Scientist: What surface does the binder cover on general odorant-binding protein 99a from Sciaridae? These are the starting sequences.

Target: MKYFAAVLLLATVVCAEWTTKSLPDLLAARTACVTKHNVPDDALEKYKAWTFPEDDLTRAYVTCIFKEFGLFCDHEGFHVDRLVLQFKTAHGLDVQPKVEDCATKRAEDTTNELWVFRAFKCFTAEHLPLVRAQLTKAN

Starting minibinder: NAVERVEKAIDEESKKLGPKSGIFVFVLLPAAADQLADENQSDEETEKLIEVVKNAVEEKRRREQQQ

Modelled complex:
Amino acid sequence: MKYFAAVLLLATVVCAEWTTKSLPDLLAARTACVTKHNVPDDALEKYKAWTFPEDDLTRAYVTCIFKEFGLFCDHEGFHVDRLVLQFKTAHGLDVQPKVEDCATKRAEDTTNELWVFRAFKCFTAEHLPLVRAQLTKAN
Amino acid sequence: NAVERVEKAIDEESKKLGPKSGIFVFVLLPAAADQLADENQSDEETEKLIEVVKNAVEEKRRREQQQ
Repeated sequence: MKYFAAVLLLATVVCAEWTTKSLPDLLAARTACVTKHNVPDDALEKYKAWTFPEDDLTRAYVTCIFKEFGLFCDHEGFHVDRLVLQFKTAHGLDVQPKVEDCATKRAEDTTNELWVFRAFKCFTAEHLPLVRAQLTKAN
Repeated sequence: NAVERVEKAIDEESKKLGPKSGIFVFVLLPAAADQLADENQSDEETEKLIEVVKNAVEEKRRREQQQ
């Protein structure tokens, strides 16, 4: 009982408020997730080219990033309120229905990594091809 | 430094897009992080990344104006 009460008090004291993530936060999450999943250099070269293949490693890496950002957890799924805040940072309210639609679990999402990777592709469907095209031209 | 320069460029270019630009910023940040994790990245490589950001934002603006 003594340890149970002390644990509860510590949990309530250490509850930190989530804040939106910046580029330095992403660099830290990227470093942690590359190490955790032993991401090889050839995969990292694809990610640097804004290309995220449909394979287990890439799905695990992207899921790790979302977890490091506090946007997803295995128990509760997506924190949709945090997603909305993260997507609207700096420039006002983003379209919440689009974020909610992408984040909603679908029949094909049979694991958390399939769910997160599908949602990631959904969030970025209009944007990634544009960026990839510009990277090719910049060479 | 390169991180600050790229983050500033993304922020400035994203202001040119309407309320939907937050999704675009989130897309740009992962690739920027993977590029910037290379400690040997030159000033030239940093400027090329900034150019990619600017051109992608301009193409996005062009497509939105056509709709």

Colleague: A largely helical surface, rich in leucines and aromatic residues. The binder's second helix lies across the target's Trp50, Phe87 and His127, its first meets target Leu23, and its third reaches target Leu130 and Leu135. All structures and binding outcomes here are computer predictions, not measurements.

Scientist: The first step puts leucine in place of the binder's Lys15 and methionine in place of its Val27. What happens?

Colleague: Lys15, in helix 1, rests against target His91, and Val27, in helix 2, against target Trp50, Thr124, His127 and Leu128. The pair brings a predicted gain and becomes the working design, the best so far, from which each step starts and against which it is judged. Met27 keeps valine's partners and adds target Val131, while Leu15's backbone hydrogen-bonds to target His91. Methionine's reach may fill the site better, though either mutation could be responsible.

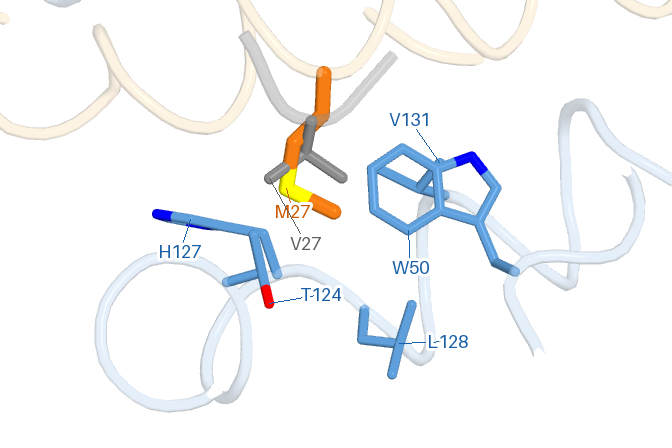
Methionine (orange) in place of Val27 (gray), with target Trp50, Thr124, His127, Leu128 and Val131 in blue. Each close-up shows one of several predicted models, with close polar atoms joined by dashes; the text goes by what most predictions agree on, which may be fewer bonds.

Scientist: What about methionine in place of Leu28?

Colleague: Leu28, in helix 2, touches target Leu135. The variant ranks lower and has no reliable placement on the target. Leucine's compact, branched shape may fit better than a flexible chain.

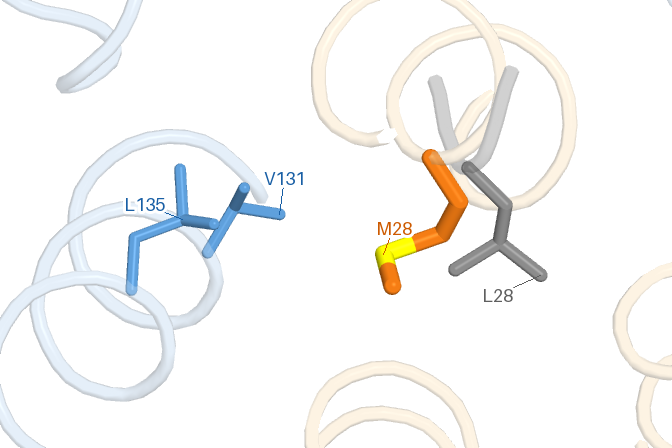
Methionine in place of Leu28, near target Val131 and Leu135.

Scientist: And asparagine in place of Ser14, with tyrosine in place of Phe26?

Colleague: Ser14, in helix 1, has no steady partner, while Phe26, in helix 2, nestles against target Phe69, Gln86 and Phe87. The predicted loss is large, and the pose is uncertain. Burying a hydroxyl among aromatic rings could be costly, but Asn14 may also contribute.

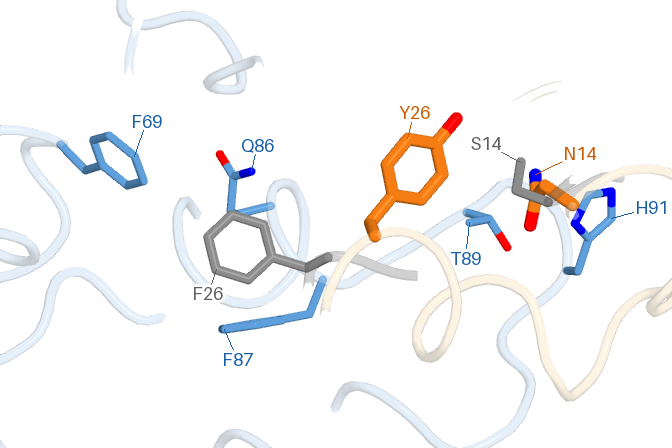
Tyrosine in place of Phe26 and asparagine in place of Ser14, with target Phe69, Gln86, Phe87, Thr89 and His91.

Scientist: How does glutamine in place of Leu15 fare, with asparagine in place of Phe26?

Colleague: Leu15 bonds through its backbone to target His91, and Phe26 occupies that aromatic patch. The calculation disfavors the pair and settles on no clear arrangement. Small, polar asparagine probably cannot replace the ring's packing, although its effect is not isolated.

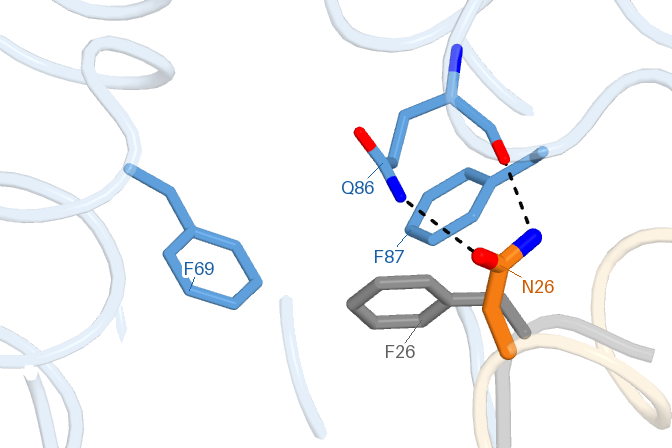
Asparagine in place of Phe26, beside target Phe69, Gln86 and Phe87.

Scientist: Next, isoleucine in place of Lys20 and leucine in place of Phe24?

Colleague: Lys20, in a loop, touches target Asp94, and Phe24, in helix 2, covers target His127, Leu130 and Val131. This is a far poorer predicted binder, without a dependable pose. Losing the broad ring, or the positive charge near aspartate, might explain it.

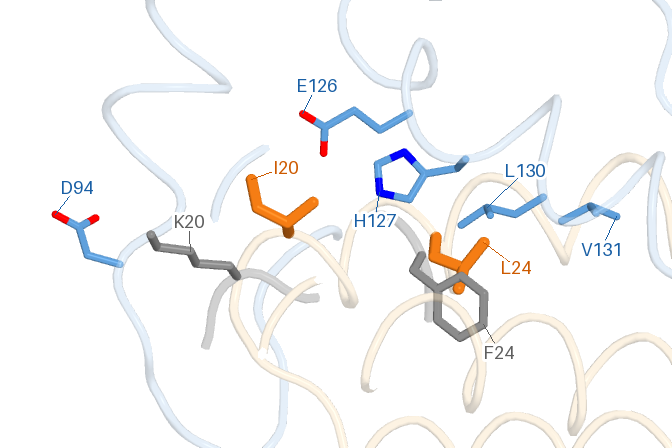
Leucine in place of Phe24 and isoleucine in place of Lys20, with target Asp94, His127, Leu130 and Val131.

Scientist: What of tyrosine in place of Pro19, and valine in place of Met27?

Colleague: Pro19 grazes the target loop around His91, while Met27 reaches from target Trp50 to Val131. The design ranks far lower, and its placement is unresolved. The starting design forms a modelled interface with valine here, so losing the proline's hold on the binder's loop may be part of the cost.

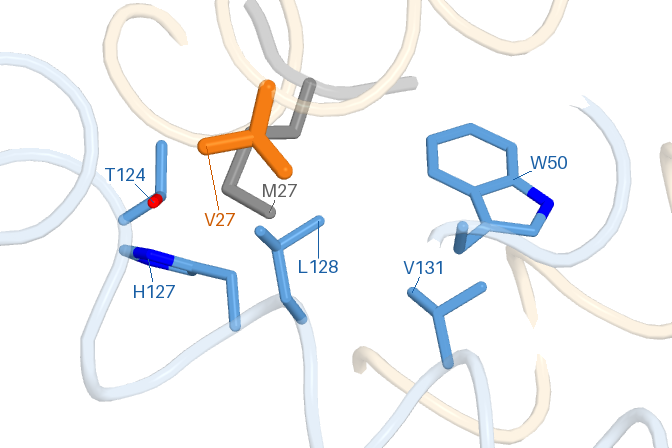
Valine in place of Met27, among target Trp50, Thr124, His127, Leu128 and Val131.

Scientist: Suppose there is isoleucine in place of Gly22.

Colleague: Gly22, at the start of helix 2, lightly brushes target Phe87, Lys88, Thr89 and Val95. The mutation is predicted to be deleterious. The binder shifts, Ile22 finds no steady partner, and Met27 loses target Trp50 and His127, although Lys60 gains a salt bridge to target Glu126. Having no side chain probably lets glycine sit closer.

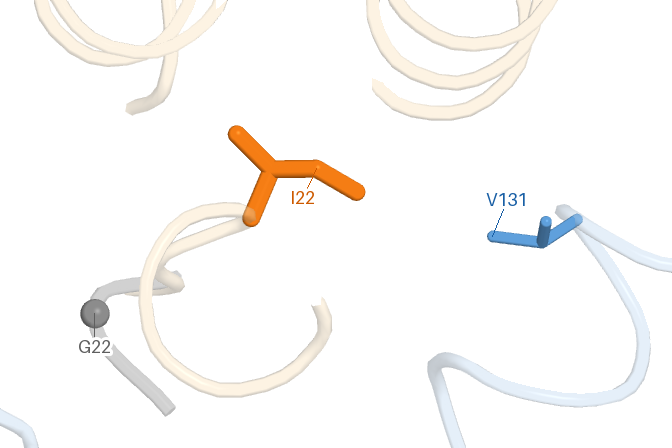
Isoleucine in place of Gly22, with the old binder laid onto the new pose and target Val131 drawn.

Scientist: And tyrosine in place of Leu28?

Colleague: That replaces the leucine against target Leu135. It is strongly disfavored by the calculation, with no trustworthy pose. The ring may be too bulky for this spot.

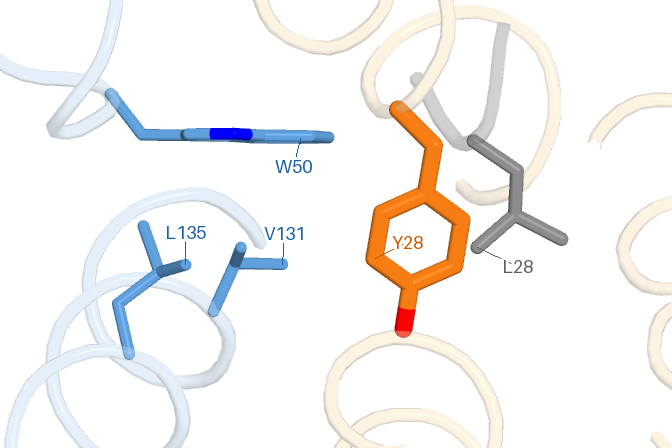
Tyrosine in place of Leu28, with target Trp50, Val131 and Leu135.

Scientist: What does isoleucine in place of Gly22 do alongside tyrosine in place of Ala31?

Colleague: Gly22 skims target Phe87, and Ala31, farther along helix 2, touches target Leu135. A large predicted loss follows, leaving the arrangement in doubt. Since Ile22 alone costs less, tyrosine seems to add a penalty, perhaps through crowding.

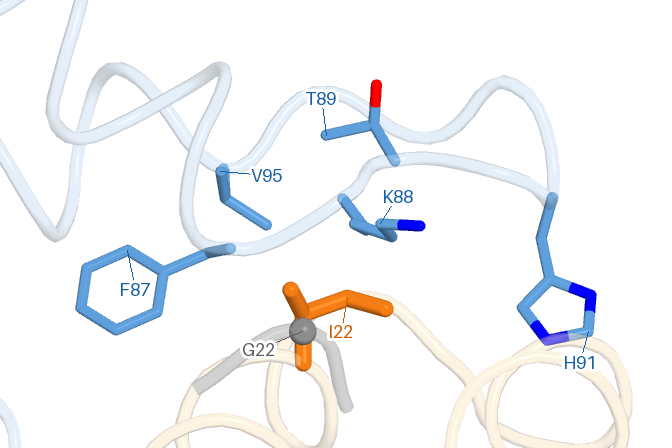
Isoleucine in place of Gly22, near target Phe87, Lys88, Thr89, His91 and Val95.

Scientist: How about leucine in place of Met27 and tyrosine in place of Lys60?

Colleague: Met27 spans the site between target Trp50 and Val131. Lys60, in helix 3, hydrogen-bonds to target His127 and touches target Leu130. The pair ranks lower. Leu27 keeps target Thr124, His127 and Leu128 but misses Trp50 and Val131, while Tyr60 keeps lysine's neighbors without the hydrogen bond. Either loss could matter.

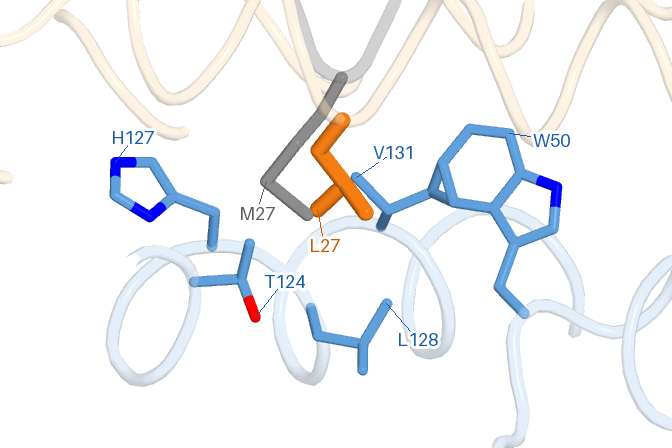
Leucine in place of Met27, among target Trp50, Thr124, His127, Leu128 and Val131.

Scientist: What happens with asparagine in place of Leu28?

Colleague: Leucine's partner is still target Leu135. The result is a much poorer predicted binder that cannot be placed reliably. Taken with methionine and tyrosine, this suggests that the position needs both leucine's shape and its nonpolar character.

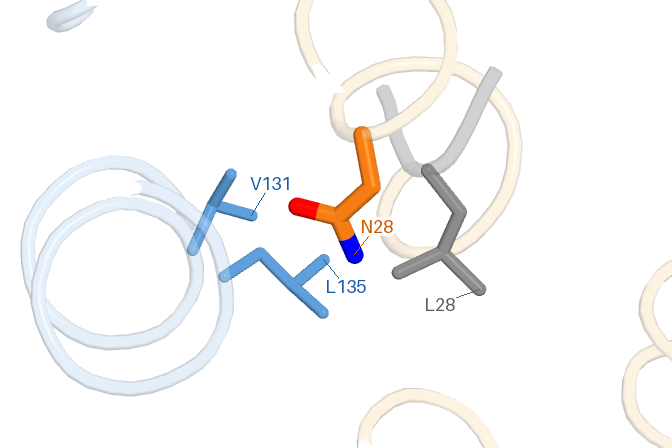
Asparagine in place of Leu28, with the variant laid onto the earlier design's pose beside target Val131 and Leu135.

Scientist: And glutamate in place of Ser14, plus valine in place of Ser21?

Colleague: Ser14 lacks a lasting contact, and Ser21, in the loop, only grazes target Thr89. Together the mutations are predicted to be deleterious, with an uncertain pose. The contacts do not explain why.

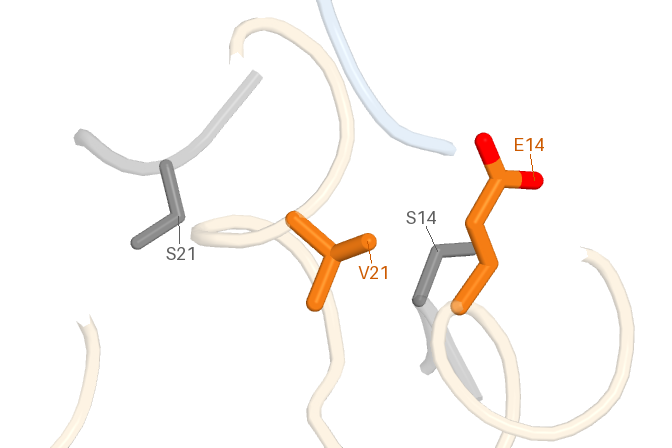
Glutamate in place of Ser14 and valine in place of Ser21, with no target residue close enough to draw.

Scientist: What about glutamate in place of Leu36?

Colleague: Leu36, in the loop after helix 2, leans on target Leu23. There is a predicted loss, and no clear pose emerges. A carboxylate is probably a poor partner for that greasy side chain.

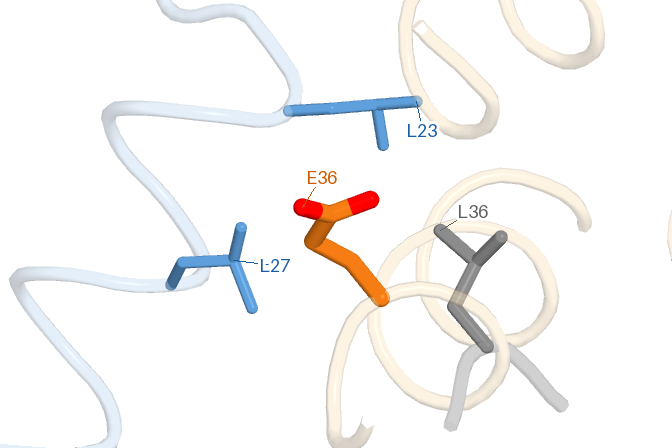
Glutamate in place of Leu36, near target Leu23 and Leu27.

Scientist: And lysine in place of Leu29?

Colleague: Leu29, in helix 2, leans on target Leu26. The mutation is favored by the calculation and joins the working design. Lys29, Pro30 and Ala33 now meet target Leu23, and the binder's Ile23 gains target Thr124, though Val6 loses target Leu23 and Ala33 loses target Leu27. Lysine's hydrocarbon stem may supply packing while its charged tip stays in water.

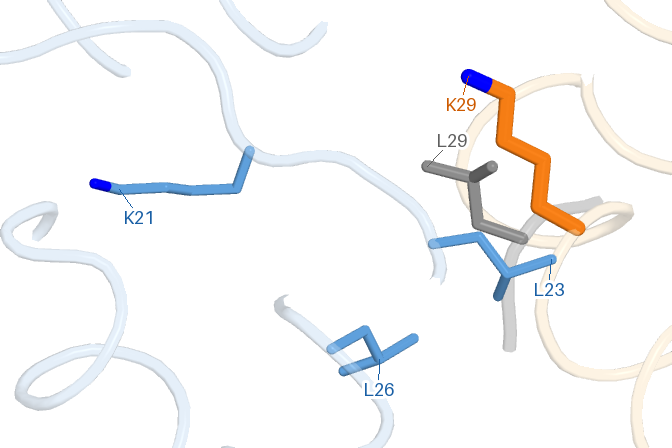
Lysine in place of Leu29, with target Lys21, Leu23 and Leu26.

Scientist: How do lysine in place of Glu7 and valine in place of Ile23 fare?

Colleague: Glu7, in helix 1, touches target Ser22 and Leu23 and hydrogen-bonds to the latter's backbone. Ile23, in helix 2, sits among target Phe87, Val95, Phe123, Thr124 and His127. This step yields a poorer predicted binder. Lys7 adds target Pro24 but lacks the hydrogen bond, and the shorter Val23 misses target Val95 and Phe123. Both changes plausibly contribute.

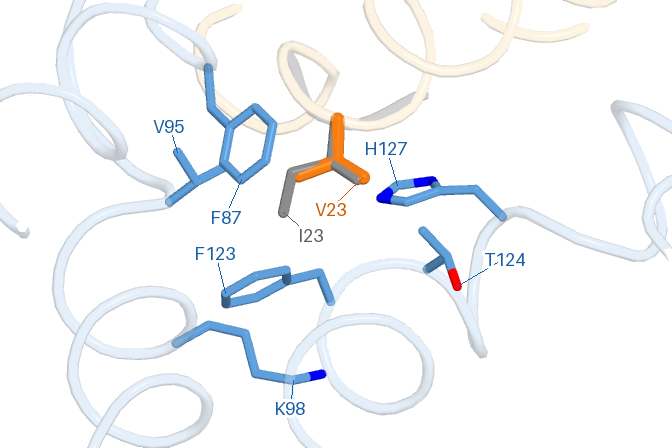
Valine in place of Ile23, among target Phe87, Val95, Phe123, Thr124 and His127.

Scientist: What follows from histidine in place of Ser14?

Colleague: The serine has no consistent target partner. The variant ranks far lower, even though His14 touches target Thr89 and Ala90 and hydrogen-bonds to the latter's backbone. Elsewhere, Ile23 loses target Thr124, and Lys29 and Pro30 lose target Leu23. A larger residue here may disturb how the binder sits, which would also fit the steps involving asparagine and glutamate.

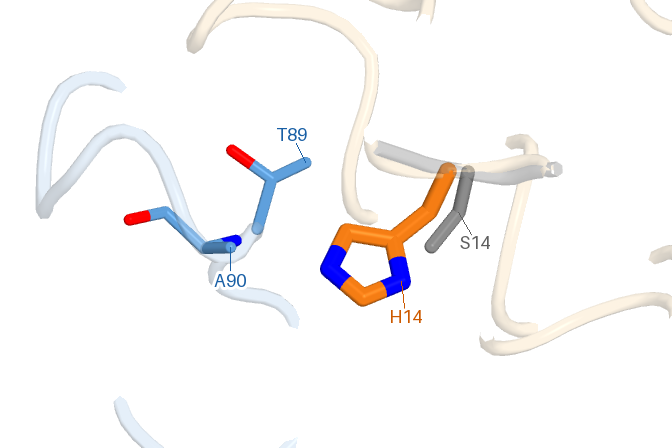
Histidine in place of Ser14, beside target Thr89 and Ala90.

Scientist: Then threonine in place of Lys29, with tyrosine in place of Arg63?

Colleague: Lys29 lies against target Leu23, and Arg63, in helix 3, against target Leu130. The pair is predicted to be strongly deleterious, with no dependable placement. Threonine's branching may strain the helix, or tyrosine may fit poorly; this step cannot separate the two.

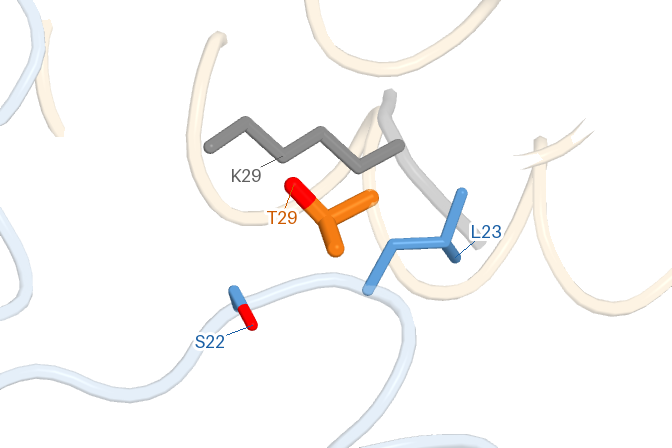
Threonine in place of Lys29, near target Ser22 and Leu23.

Scientist: What about aspartate in place of Gly18 and leucine in place of Ala33?

Colleague: Gly18, in the loop, brushes target Thr89, and Ala33, in helix 2, touches target Leu23. The calculation disfavors the combination. Asp18 still only brushes the threonine, while Leu33 meets target Leu26 and Leu27. Ile23, Pro30 and Arg63 lose target Thr124, Leu23 and Leu130, respectively, despite new contacts at target Leu135. Added bulk or a less flexible loop may unsettle the fit.

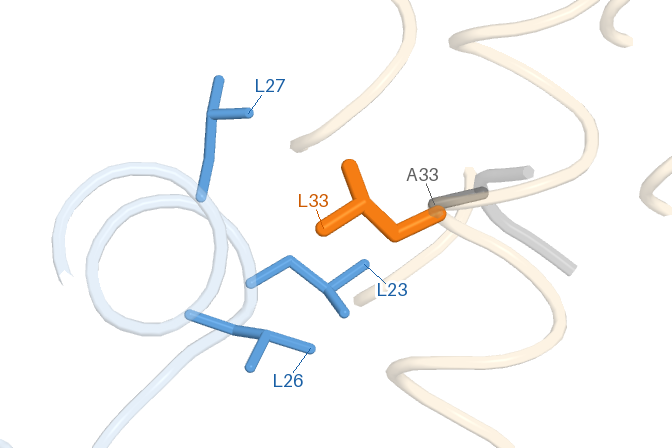
Leucine in place of Ala33, with target Leu23, Leu26 and Leu27.

Scientist: And alanine in place of Ser21, with valine in place of Thr46?

Colleague: Ser21 grazes target Thr89, and Thr46, in helix 3, has no steady target contact. This is a better predicted binder, and both mutations are kept. Neither residue gains a partner, but the binder's Gln35 now hydrogen-bonds to the backbone of target Leu135. The local contacts offer no explanation, so the effect may come through the binder's own fold.

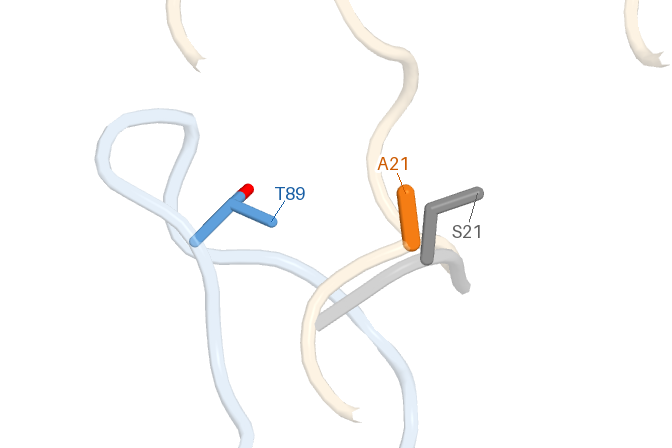
Alanine in place of Ser21, near target Thr89.

Scientist: Which design ranks highest overall?

Colleague: That one, a far better predicted binder than the start, with a confidently modelled interface. It carries the new residues Leu15, Ala21, Met27, Lys29 and Val46.

Final design: NAVERVEKAIDEESLKLGPKAGIFVFMLKPAAADQLADENQSDEEVEKLIEVVKNAVEEKRRREQQQ

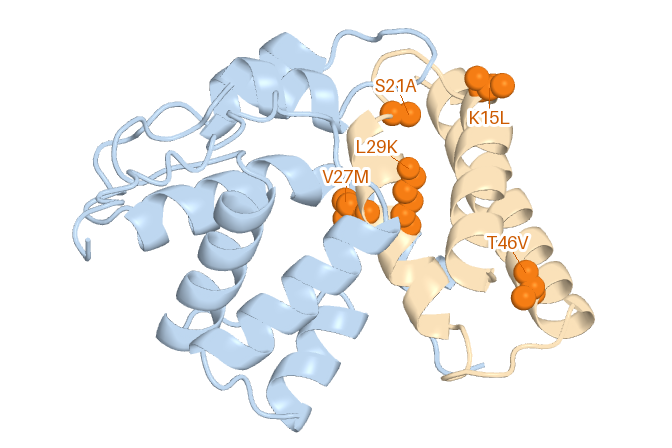
The whole final complex, with the target pale blue, the binder pale orange and side chains that differ from the start as orange spheres.

Scientist: So what does this target want from a binder?

Colleague: The predictions favor a closely fitted, mostly nonpolar second helix. Its Ile23 reaches target Phe87 and Phe123, Phe24 lays a ring over target His127 and Val131, and Phe26 joins target Phe69 and Phe87. Long, flexible Met27 spans target Trp50 to Val131, and branched Leu28 meets target Leu135. Of these, only Leu28 is mutated alone, so the other preferences are less certain.

Around that core, the favored design has Lys29 against target Leu23, hydrogen bonds from Glu7 to that leucine's backbone and from Lys60 to target His127, and a salt bridge from Asp34 to target Arg30. The predictions also favor keeping binder positions 14, 22 and probably 31 small, and avoiding a negative charge at Leu36. They argue against trimming the core side chains, or adding bulk that wins a local contact at the expense of packing elsewhere.